The target is a carbohydrate porin from Gluconobacter japonicus.

Target sequence: GKPLFNVKKSRLLHIAIPSVRTGRMESQSWFQNQRVFRTLHLYGGSYAVTGLAQKKRSASWSTWVMLDQQFLHYKAKGSGLTGMAGLIYNDPHTSLRRYLVYGALINRGFFASRPYDTLGFSLTYTKIASGVSRTEAALIRKGGTLPNHATGVQRDTVVMEFNYAIHVVRGVIFTPLFEYYIHPNAQYNLRDAALLGFKSHIQFM

Starting binder sequence: DEDKRIYIDFFFFYFLVSGHPFVVIVAINITVEDGGDRQLKPVFIFGDDDFSPEDQEILQFVKDFHREEFEEFRDD

Predicted starting complex, target first:
């Protein structure tokens, strides 16, 4: 069978980490040509109730559109304010995640004395396919365990990040950040979380 | 003569949701650009054994959310 990890995994967790682009709109559809795909649900949780085998499908698809646009240009090359937005929309019958919407703002050189530093904000909304949610609810009502190891019904989640990347010296970046998670893992049974931390990037040689 | 570029990324996180022990998540990513190969890296996680089951689930999602920055080439 196909590996559990596919194109949607990377996009869910990393799309909100911005990169600077010039006024472009990109769109792509992806097909996974698999002989057998299992539906994650059977019509209103029927799999969870009846024990019948999940339906098989011959293919899965995803499509996406992304754009970025620089709104402000500062004196230093590459500096300015850039906005990003994107949508990833997946086959609801073969995918855990129905769609993901994100937006981001990146401000390089917000402080004139630090033209390479980058102020970033991002917001990501992920919607779980409603069939998966109904199946999970039905399994919980029967006292069963969820097949994806979640401990509650998954519906949607929001992740927000605010960061400031400090270019300390050439090859060394230190980025304090703040994140807020609404419904971690798309589970409404989990409380919101706030996170304060930092990342360092050090280039040797 | 080696023409390699080595990148090290450190991640430190502190949970701000009231009253819980300080959690340090350390993740190290080593990238060798010259060969295109990536090394598996150790992940050090401290202090999460004392959390409630709910807090451990939340922490796991936070770790998973950031894990992709360190695992983009781990499967092949």
């Amino acid at each position: 069978g196909k590996p559990l990890f596919n194109v949607k995994k990377s996009r869910l967790l990393h799309i909100a980490i911005p990169s600077v682009r010039t006024g472009r709109m990109e769109s792509q559809s992806w097909f996974q040509n698999q002989r057998v795909f299992r539906t994650l649900h059977l019509y209103g949780g029927s799999y969870a109730v009846t024990g019948l085998a999940q339906k098989k499908r011959s293919a899965s698809w995803s499509t996406w559109v992304m754009l970025d646009q620089q709104f402000l240009h500062y004196k230093a090359k590459g500096s300015g304010l850039t906005g990003m937005a994107g949508l990833i929309y997946n086959d609801p019958h073969t995918s855990l995640r129905r769609y993901l919407v994100y937006g981001a703002l990146i401000n390089r050189g917000f402080f004139a004395s630090r033209p390479y530093d980058t102020l970033g904000f991002s917001l990501t909304y992920t919607k779980i396919a409603s069939g998966v949610s109904r199946t999970e609810a039905a399994l919980i009502r029967k006292g069963g365990t969820l097949p994806n190891h979640a401990t509650g019904v998954q519906r949607d989640t929001v992740v927000m990040e605010f960061n400031y990347a400090i270019h300390v010296v050439r090859g060394v970046i230190f980025t304090p950040l703040f994140e807020y998670y609404i419904h971690p893992n798309a589970q409404y049974n989990l409380r919101d979380a706030a996170l304060l931390g930092f990342k360092s990037h050090i280039q040797f040689m | 003569d080696e023409d390699k570029r080595i990148y090290i990324d450190f991640f430190f996180f502190y949970f701000l949701v009231s009253g819980h022990p300080f959690v340090v998540i350390v993740a190290i990513n080593i990238t060798v650009e010259d060969g295109g190969d990536r090394q598996l890296k150790p992940v050090f996680i401290f202090g999460d054994d004392d959390f409630s089951p709910e807090d451990q689930e939340i922490l796991q999602f936070v770790k998973d959310f950031h894990r992709e920055e360190f695992e983009e080439f781990r499967d092949d």

All structures and binding effects described here are computed predictions, and none has been measured.

## Variant 1: F15L/F65Q

What happens when two binder phenylalanines become leucine and glutamine?

Result: F15L/F65Q is predicted to bind much more tightly, and it becomes the working design.

On the binder's first strand, Phe15 touches the target's Ala193, whereas Leu15 reaches its Leu195. In the binder's helix, Phe65 rests against the target's Val159 and Tyr181, which Gln65 only grazes. Elsewhere, binder Glu57 gains a hydrogen bond to the backbone of target Thr151, and binder His66 meets Leu195, though some other contacts are lost. Shedding two bulky rings may let strand and helix settle better, but neither change can be credited alone.

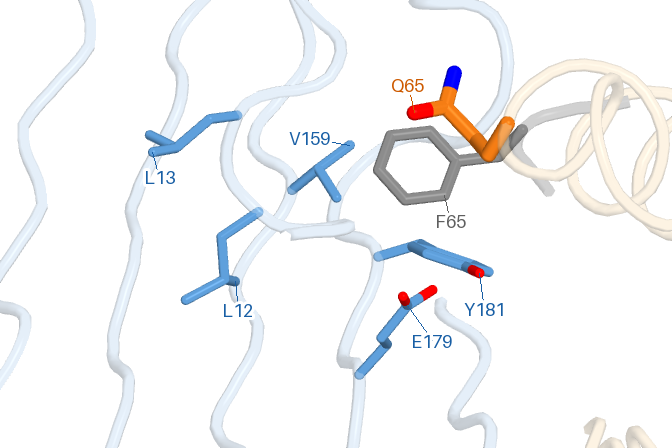
F65Q near target Val159 and Tyr181, with the old side chain gray, the new one orange and target residues blue. Throughout, dashed lines are the polar contacts of just the one model drawn; a bond that most other predictions lack is treated as absent in the text.

## Variant 2: V43F/F61Y

How does the binder respond to a larger strand residue and an added hydroxyl in the helix?

Result: The predicted effect of V43F/F61Y is strongly negative.

Binder position 43 has no lasting target contact as either valine or phenylalanine. Binder Phe61 lies against the target's Val159, Tyr181, Pro184 and Asn185. Tyr61 keeps the last three but loses Val159, and the binder shifts position. The hydroxyl may suit this largely nonpolar patch poorly, or Phe43 may disturb the binder's fold.

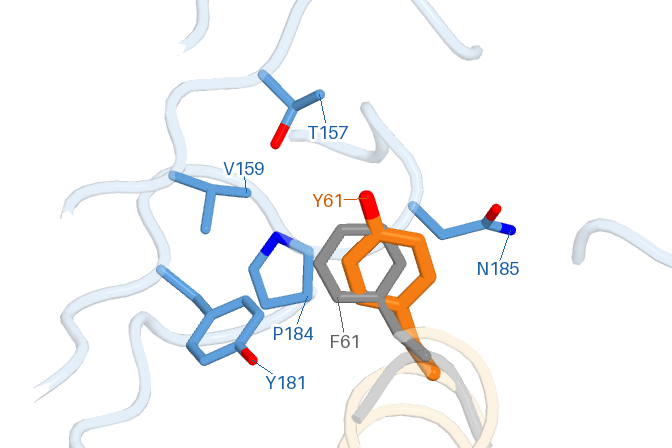
F61Y beside target Val159, Tyr181, Pro184 and Asn185.

## Variant 3: F44P/F61Y

What if the same tyrosine comes with a proline in the binder's fourth strand?

Result: F44P/F61Y is predicted to bind far more weakly.

No reliable bound arrangement emerges. Binder Phe44 has no steady hold on the target, so any harm there is probably indirect: proline lacks the backbone NH used in strand pairing. Tyr61 may contribute too.

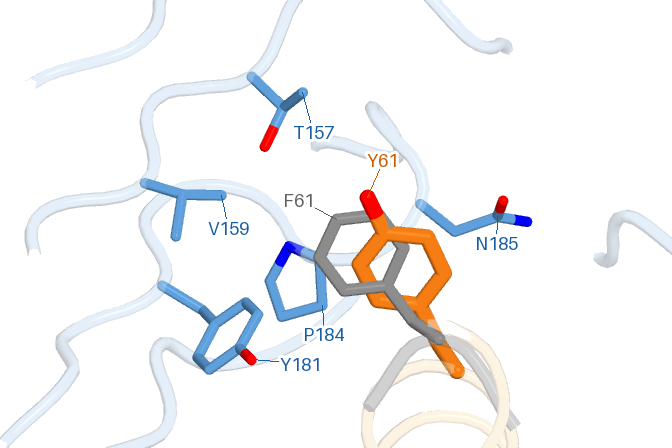
F61Y with target Val159, Tyr181 and Pro184 nearby.

## Variant 4: F13L/V17F

What comes of moving an aromatic ring from the binder's first strand to the following loop?

Result: F13L/V17F is predicted to be harmful.

Binder Phe13 spans the target's Leu177, Leu195 and Lys199, while the smaller Leu13 reaches only Leu195. Binder Val17 brushes the target's Arg191 and Ala193. With Phe17, the backbone hydrogen-bonds to Arg191, but binder Ser18 loses its own such bond. Reduced coverage at position 13 is a plausible cost.

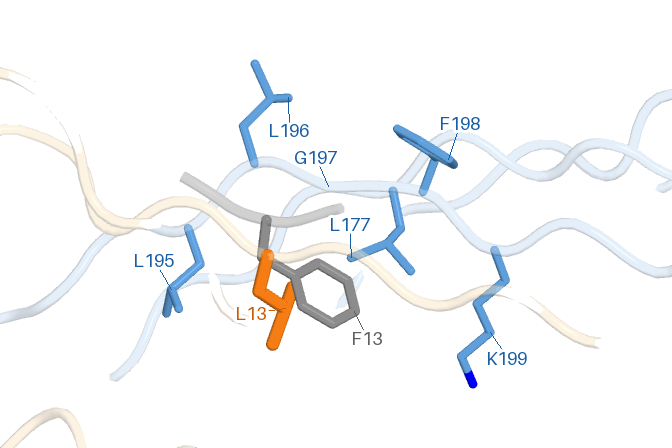
F13L among target Leu177, Leu195 and Lys199.

## Variant 5: Y7L/Y14W

Does it matter if the first strand's tyrosines become leucine and tryptophan?

Result: Y7L/Y14W is predicted to be harmless, with no clear gain, so the working design stays.

Binder Leu7 touches the target's His201 and Gln203 just as Tyr7 does, suggesting that a ring is optional here. Binder Trp14 retains the backbone pairing with target Leu196 and adds packing against it, without evident benefit.

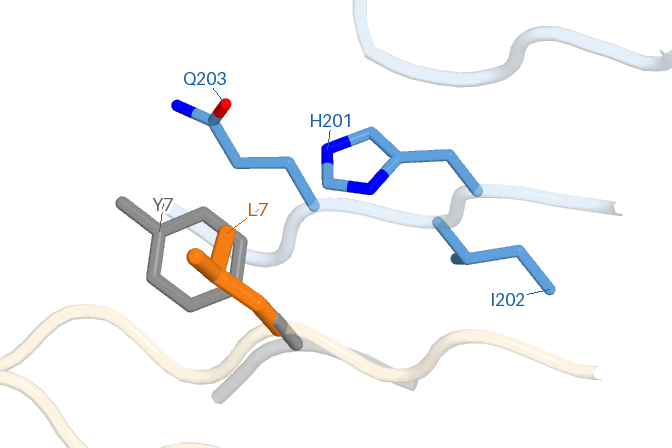
Y7L next to target His201 and Gln203.

## Variant 6: E54W/E68A

What follows when two binder glutamates give way to tryptophan and alanine?

Result: Much weaker binding is predicted for E54W/E68A.

In the working design, the helix residue Glu54 leans on target Leu190, and the loop residue Glu68 forms a salt bridge with target Arg11. Alanine cannot make that bridge, and tryptophan may be too large beside Leu190. The variant cannot be placed with confidence, so both explanations are tentative.

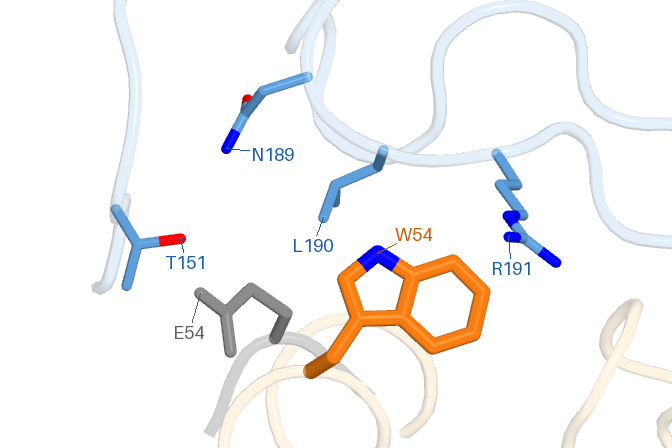
E54W near target Leu190 and Arg191.

## Variant 7: V17M/E57D

How do a longer loop side chain and a shorter acid in the helix fare?

Result: V17M/E57D is predicted to bind more weakly.

Binder Asp57 preserves Glu57's hydrogen bonds to the target's Thr151 and Gln187, along with its contact with Ala150. Binder Met17 loses valine's faint touch on the target, and binder Leu15 and His66 both part from target Leu195. Looser packing there could matter, but the contacts do not reveal which change causes it.

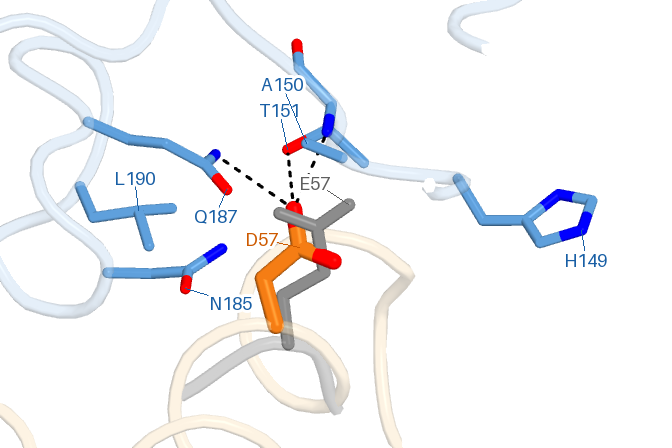
E57D beside target Ala150, Thr151 and Gln187.

## Variant 8: L15N/L16M

What if the two leucines ending the first strand become asparagine and methionine?

Result: L15N/L16M has a large negative predicted effect.

The model finds no dependable way to dock it. In the working design, binder Leu15 touches target Leu195, while binder Leu16 pairs through its backbone with target Ala194. Methionine remains hydrophobic, so the likelier problem is polar asparagine facing a leucine.

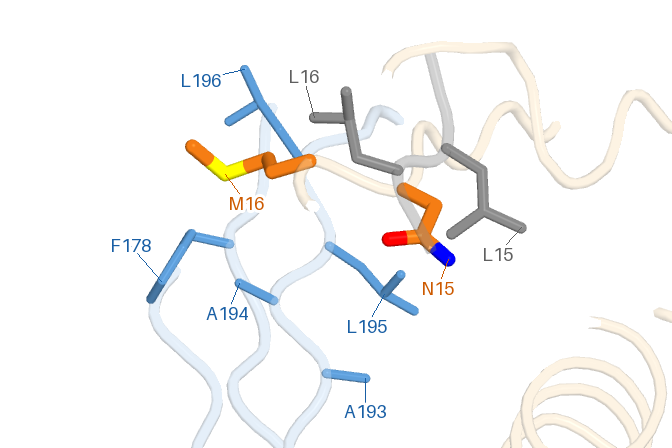
L15N and L16M along target Ala193, Ala194 and Leu195.

## Variant 9: E54I/E57I

What do isoleucines do in place of two glutamates in the binder's helix?

Result: E54I/E57I is predicted to be very harmful.

Its placement on the target is uncertain. Isoleucine cannot reproduce Glu57's side-chain hydrogen bonds to the target's Thr151 and Gln187, which suggests this loop region needs a polar partner. Replacing Glu54, beside target Leu190, may add to the cost.

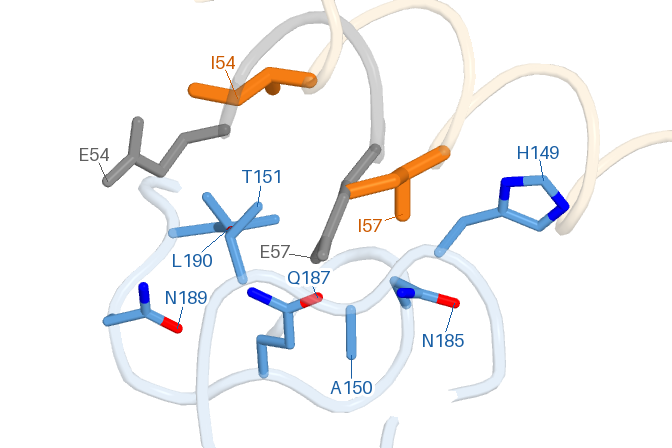
E54I and E57I near target Thr151, Gln187 and Leu190.

## Variant 10: I58P/H66F

How does the binder take a proline in its helix and a phenylalanine just beyond it?

Result: I58P/H66F is predicted to bind much more weakly.

No convincing complex is modelled. Binder Ile58 normally nestles against the target's Pro184 and Leu190, and proline could distort the helix there. Phenylalanine also cannot supply the hydrogen bond from binder His66 to target Glu179.

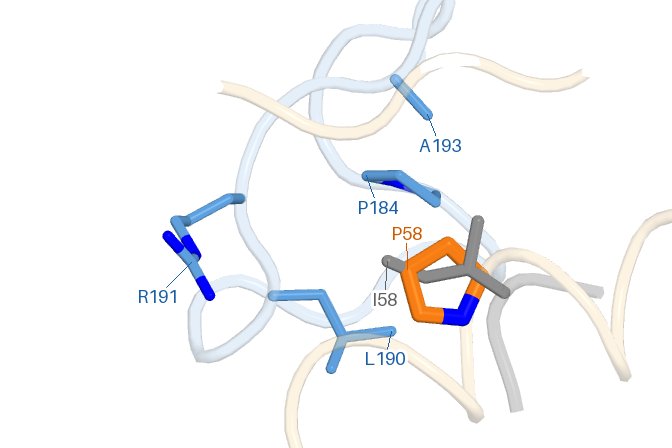
I58P beside target Pro184 and Leu190.

## Variant 11: L16F/R67K

What is the effect of a ring at binder position 16 and a different base at 67?

Result: L16F/R67K leaves predicted binding about the same and is not carried forward.

Phe16 keeps Leu16's backbone pairing and packing with target Ala194, so this site appears to have room for a ring. Neither arginine nor lysine at 67 engages the target consistently.

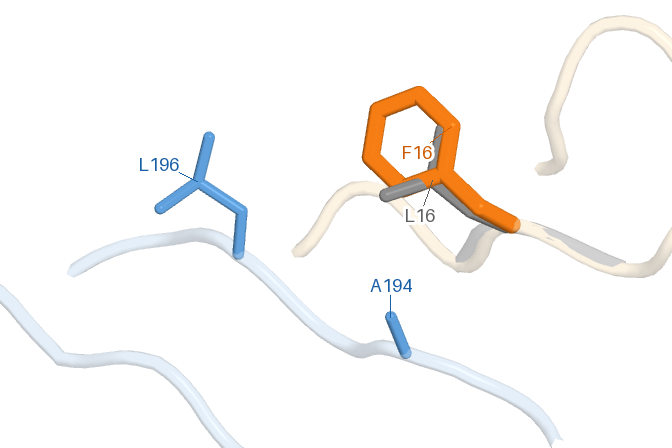
L16F near target Ala194 and Leu196.

## Variant 12: I6T/Y7R

What happens when the start of the first strand gains threonine and arginine?

Result: The predicted effect of I6T/Y7R is strongly negative.

Binder Thr6 still pairs with and touches target Phe204, and binder Arg7 still meets the target's His201 and Gln203. These contacts leave the drop unexplained. Threonine may offer Phe204 too little nonpolar surface, or a positive charge may be unwelcome at position 7.

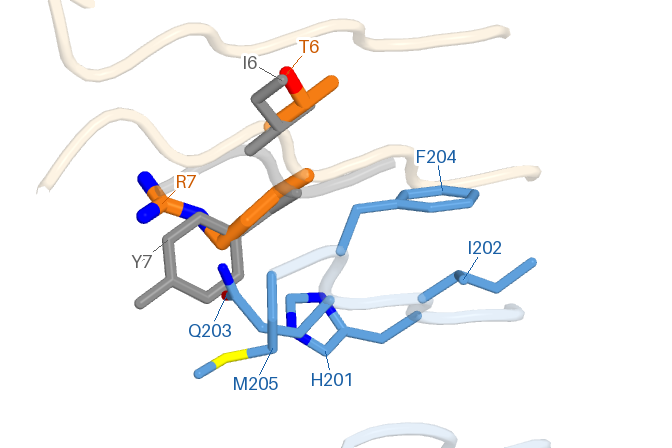
I6T and Y7R alongside target His201, Gln203 and Phe204.

## Variant 13: D1E/K4L

Do glutamate and leucine make a difference in the binder's N-terminal loop?

Result: D1E/K4L is predicted to be neutral, and the working design is retained.

Binder Asp1 and Lys4 only skim target Met205. Glu1 loses that touch, while Leu4 makes firmer contact. Further along, the binder gives up some packing with the target's Ala194 and Leu195, possibly offsetting any gain.

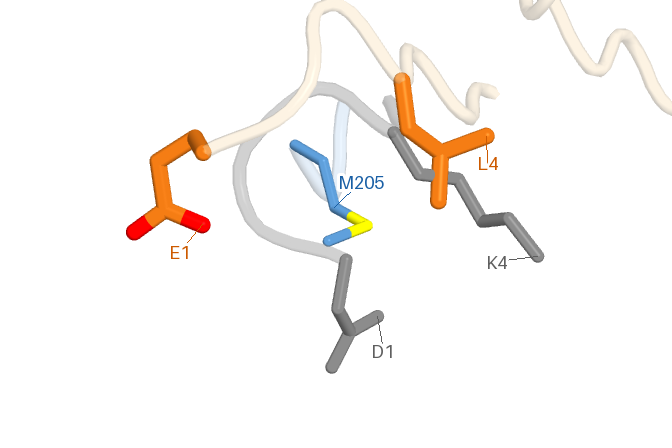
D1E and K4L near target Met205.

## Variant 14: F11N/Y14I

What if two aromatics in the first strand become asparagine and isoleucine?

Result: F11N/Y14I is predicted to bind more tightly, making it the new working design.

Binder Asn11 touches target Lys199 as Phe11 does, and binder Ile14 keeps the backbone pairing with target Leu196. Lys199 gains a hydrogen bond with binder His66 and contact with binder Glu69, although binder Asp55 loses its salt bridge to target Arg191. Asparagine may leave Lys199 more room for polar partners, and isoleucine favors strand geometry. Either or both could help.

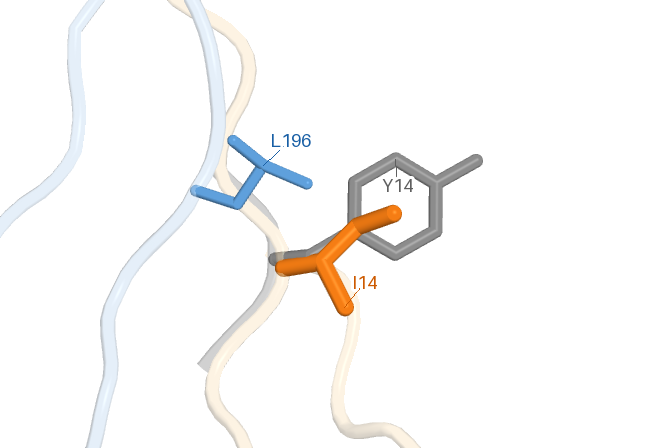
Y14I beside target Leu196.

## Variant 15: Y7K/H66K

How do lysines at binder positions 7 and 66 behave?

Result: Y7K/H66K is predicted to be very harmful.

Lys7 maintains the contacts with the target's His201 and Gln203. Lys66 forms a salt bridge with target Glu179, but loses histidine's hydrogen bond to target Lys199. Binder Glu69 also ends up near Glu179, where their negative charges would repel. The new bridge may not repay these costs, and the charge at position 7 is again a suspect.

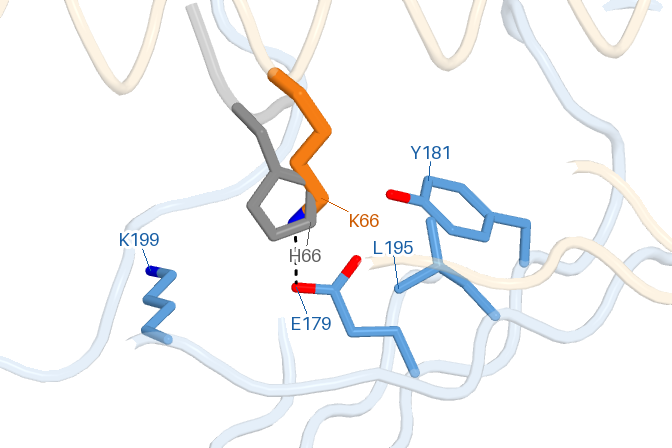
H66K among target Glu179, Leu195 and Lys199.

## Variant 16: F13N/I58E

What happens when binder Phe13 and Ile58 both turn polar?

Result: Far weaker binding is predicted for F13N/I58E.

The variant has no trustworthy position on the target. Phe13 normally covers the target's Leu177 and Leu195, and Ile58 its Pro184 and Leu190. Asparagine and glutamate would probably give up water there without finding good hydrogen-bond partners.

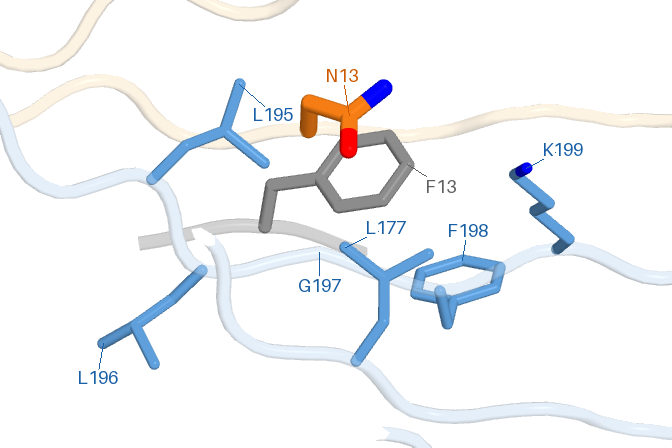
F13N near target Leu177, Leu195 and Lys199.

## Variant 17: F61Y/H66K

How do binder Tyr61 and Lys66 work together?

Result: F61Y/H66K is predicted to bind much more weakly.

Tyr61 again loses target Val159, this time touching target Leu13. Lys66 again bridges to target Glu179 while losing target Lys199, and binder Glu69 approaches Glu179's like charge. Every variant containing either change fares badly in the predictions, which casts doubt on both, though neither is tested alone.

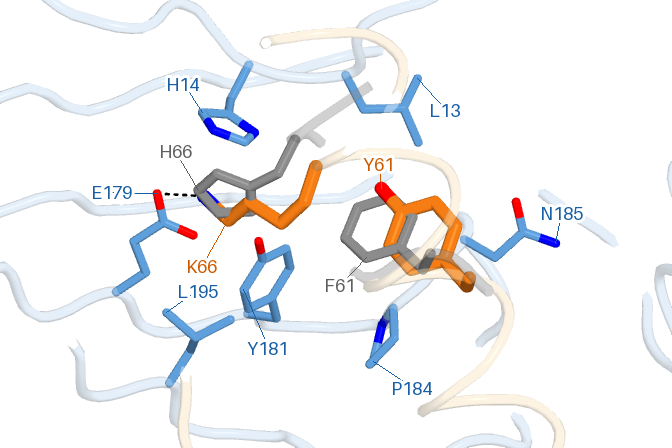
F61Y and H66K with target Leu13, Glu179, Tyr181 and Pro184.

## What this target wants

The best design overall is variant 14, which carries F11N/Y14I/F15L/F65Q. It has a confidently modelled interface and is predicted to bind much more tightly than the starting binder.

Final binder sequence: DEDKRIYIDFNFFILLVSGHPFVVIVAINITVEDGGDRQLKPVFIFGDDDFSPEDQEILQFVKDQHREEFEEFRDD

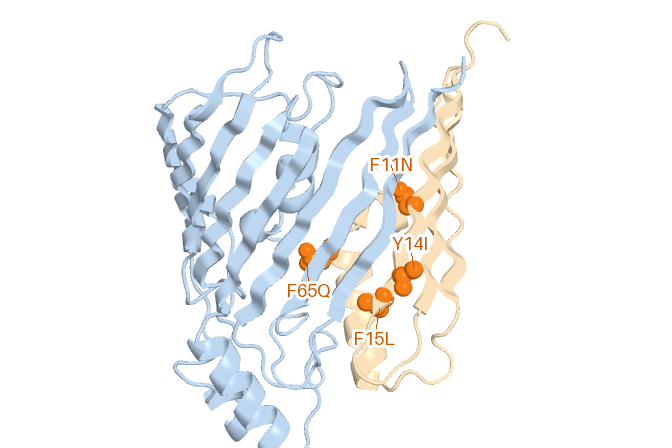
The whole final complex, with the target pale blue, the binder pale orange and the side chains changed by F11N/Y14I/F15L/F65Q as orange spheres.

Because changes come in pairs, preferences at single positions are inferences. The predictions favor a binder strand whose even positions from 6 to 16 pair through the backbone with the target's strand from Phe204 to Ala194. They favor hydrophobic side chains at binder position 6, at Phe13 and Leu15 over target Leu195, and at Ile58, Phe61 and Val62 against the target's Tyr181, Pro184 and their neighbors. Rings appear unnecessary at binder positions 7, 11, 14, 15 and 65.

Around that core, the predictions favor polar partners: binder Glu57 for target Thr151 and Gln187, binder His66 between target Glu179 and Lys199, and binder Glu68 and Glu69 for target Arg11 and Lys199. They argue against prolines in the binder's strands or helix, polar residues at 13, 15 or 58, and a positive charge at 7. Variants that put tyrosine at 61, enlarge Val17, or replace Glu54 or His66 are also all predicted to bind more weakly.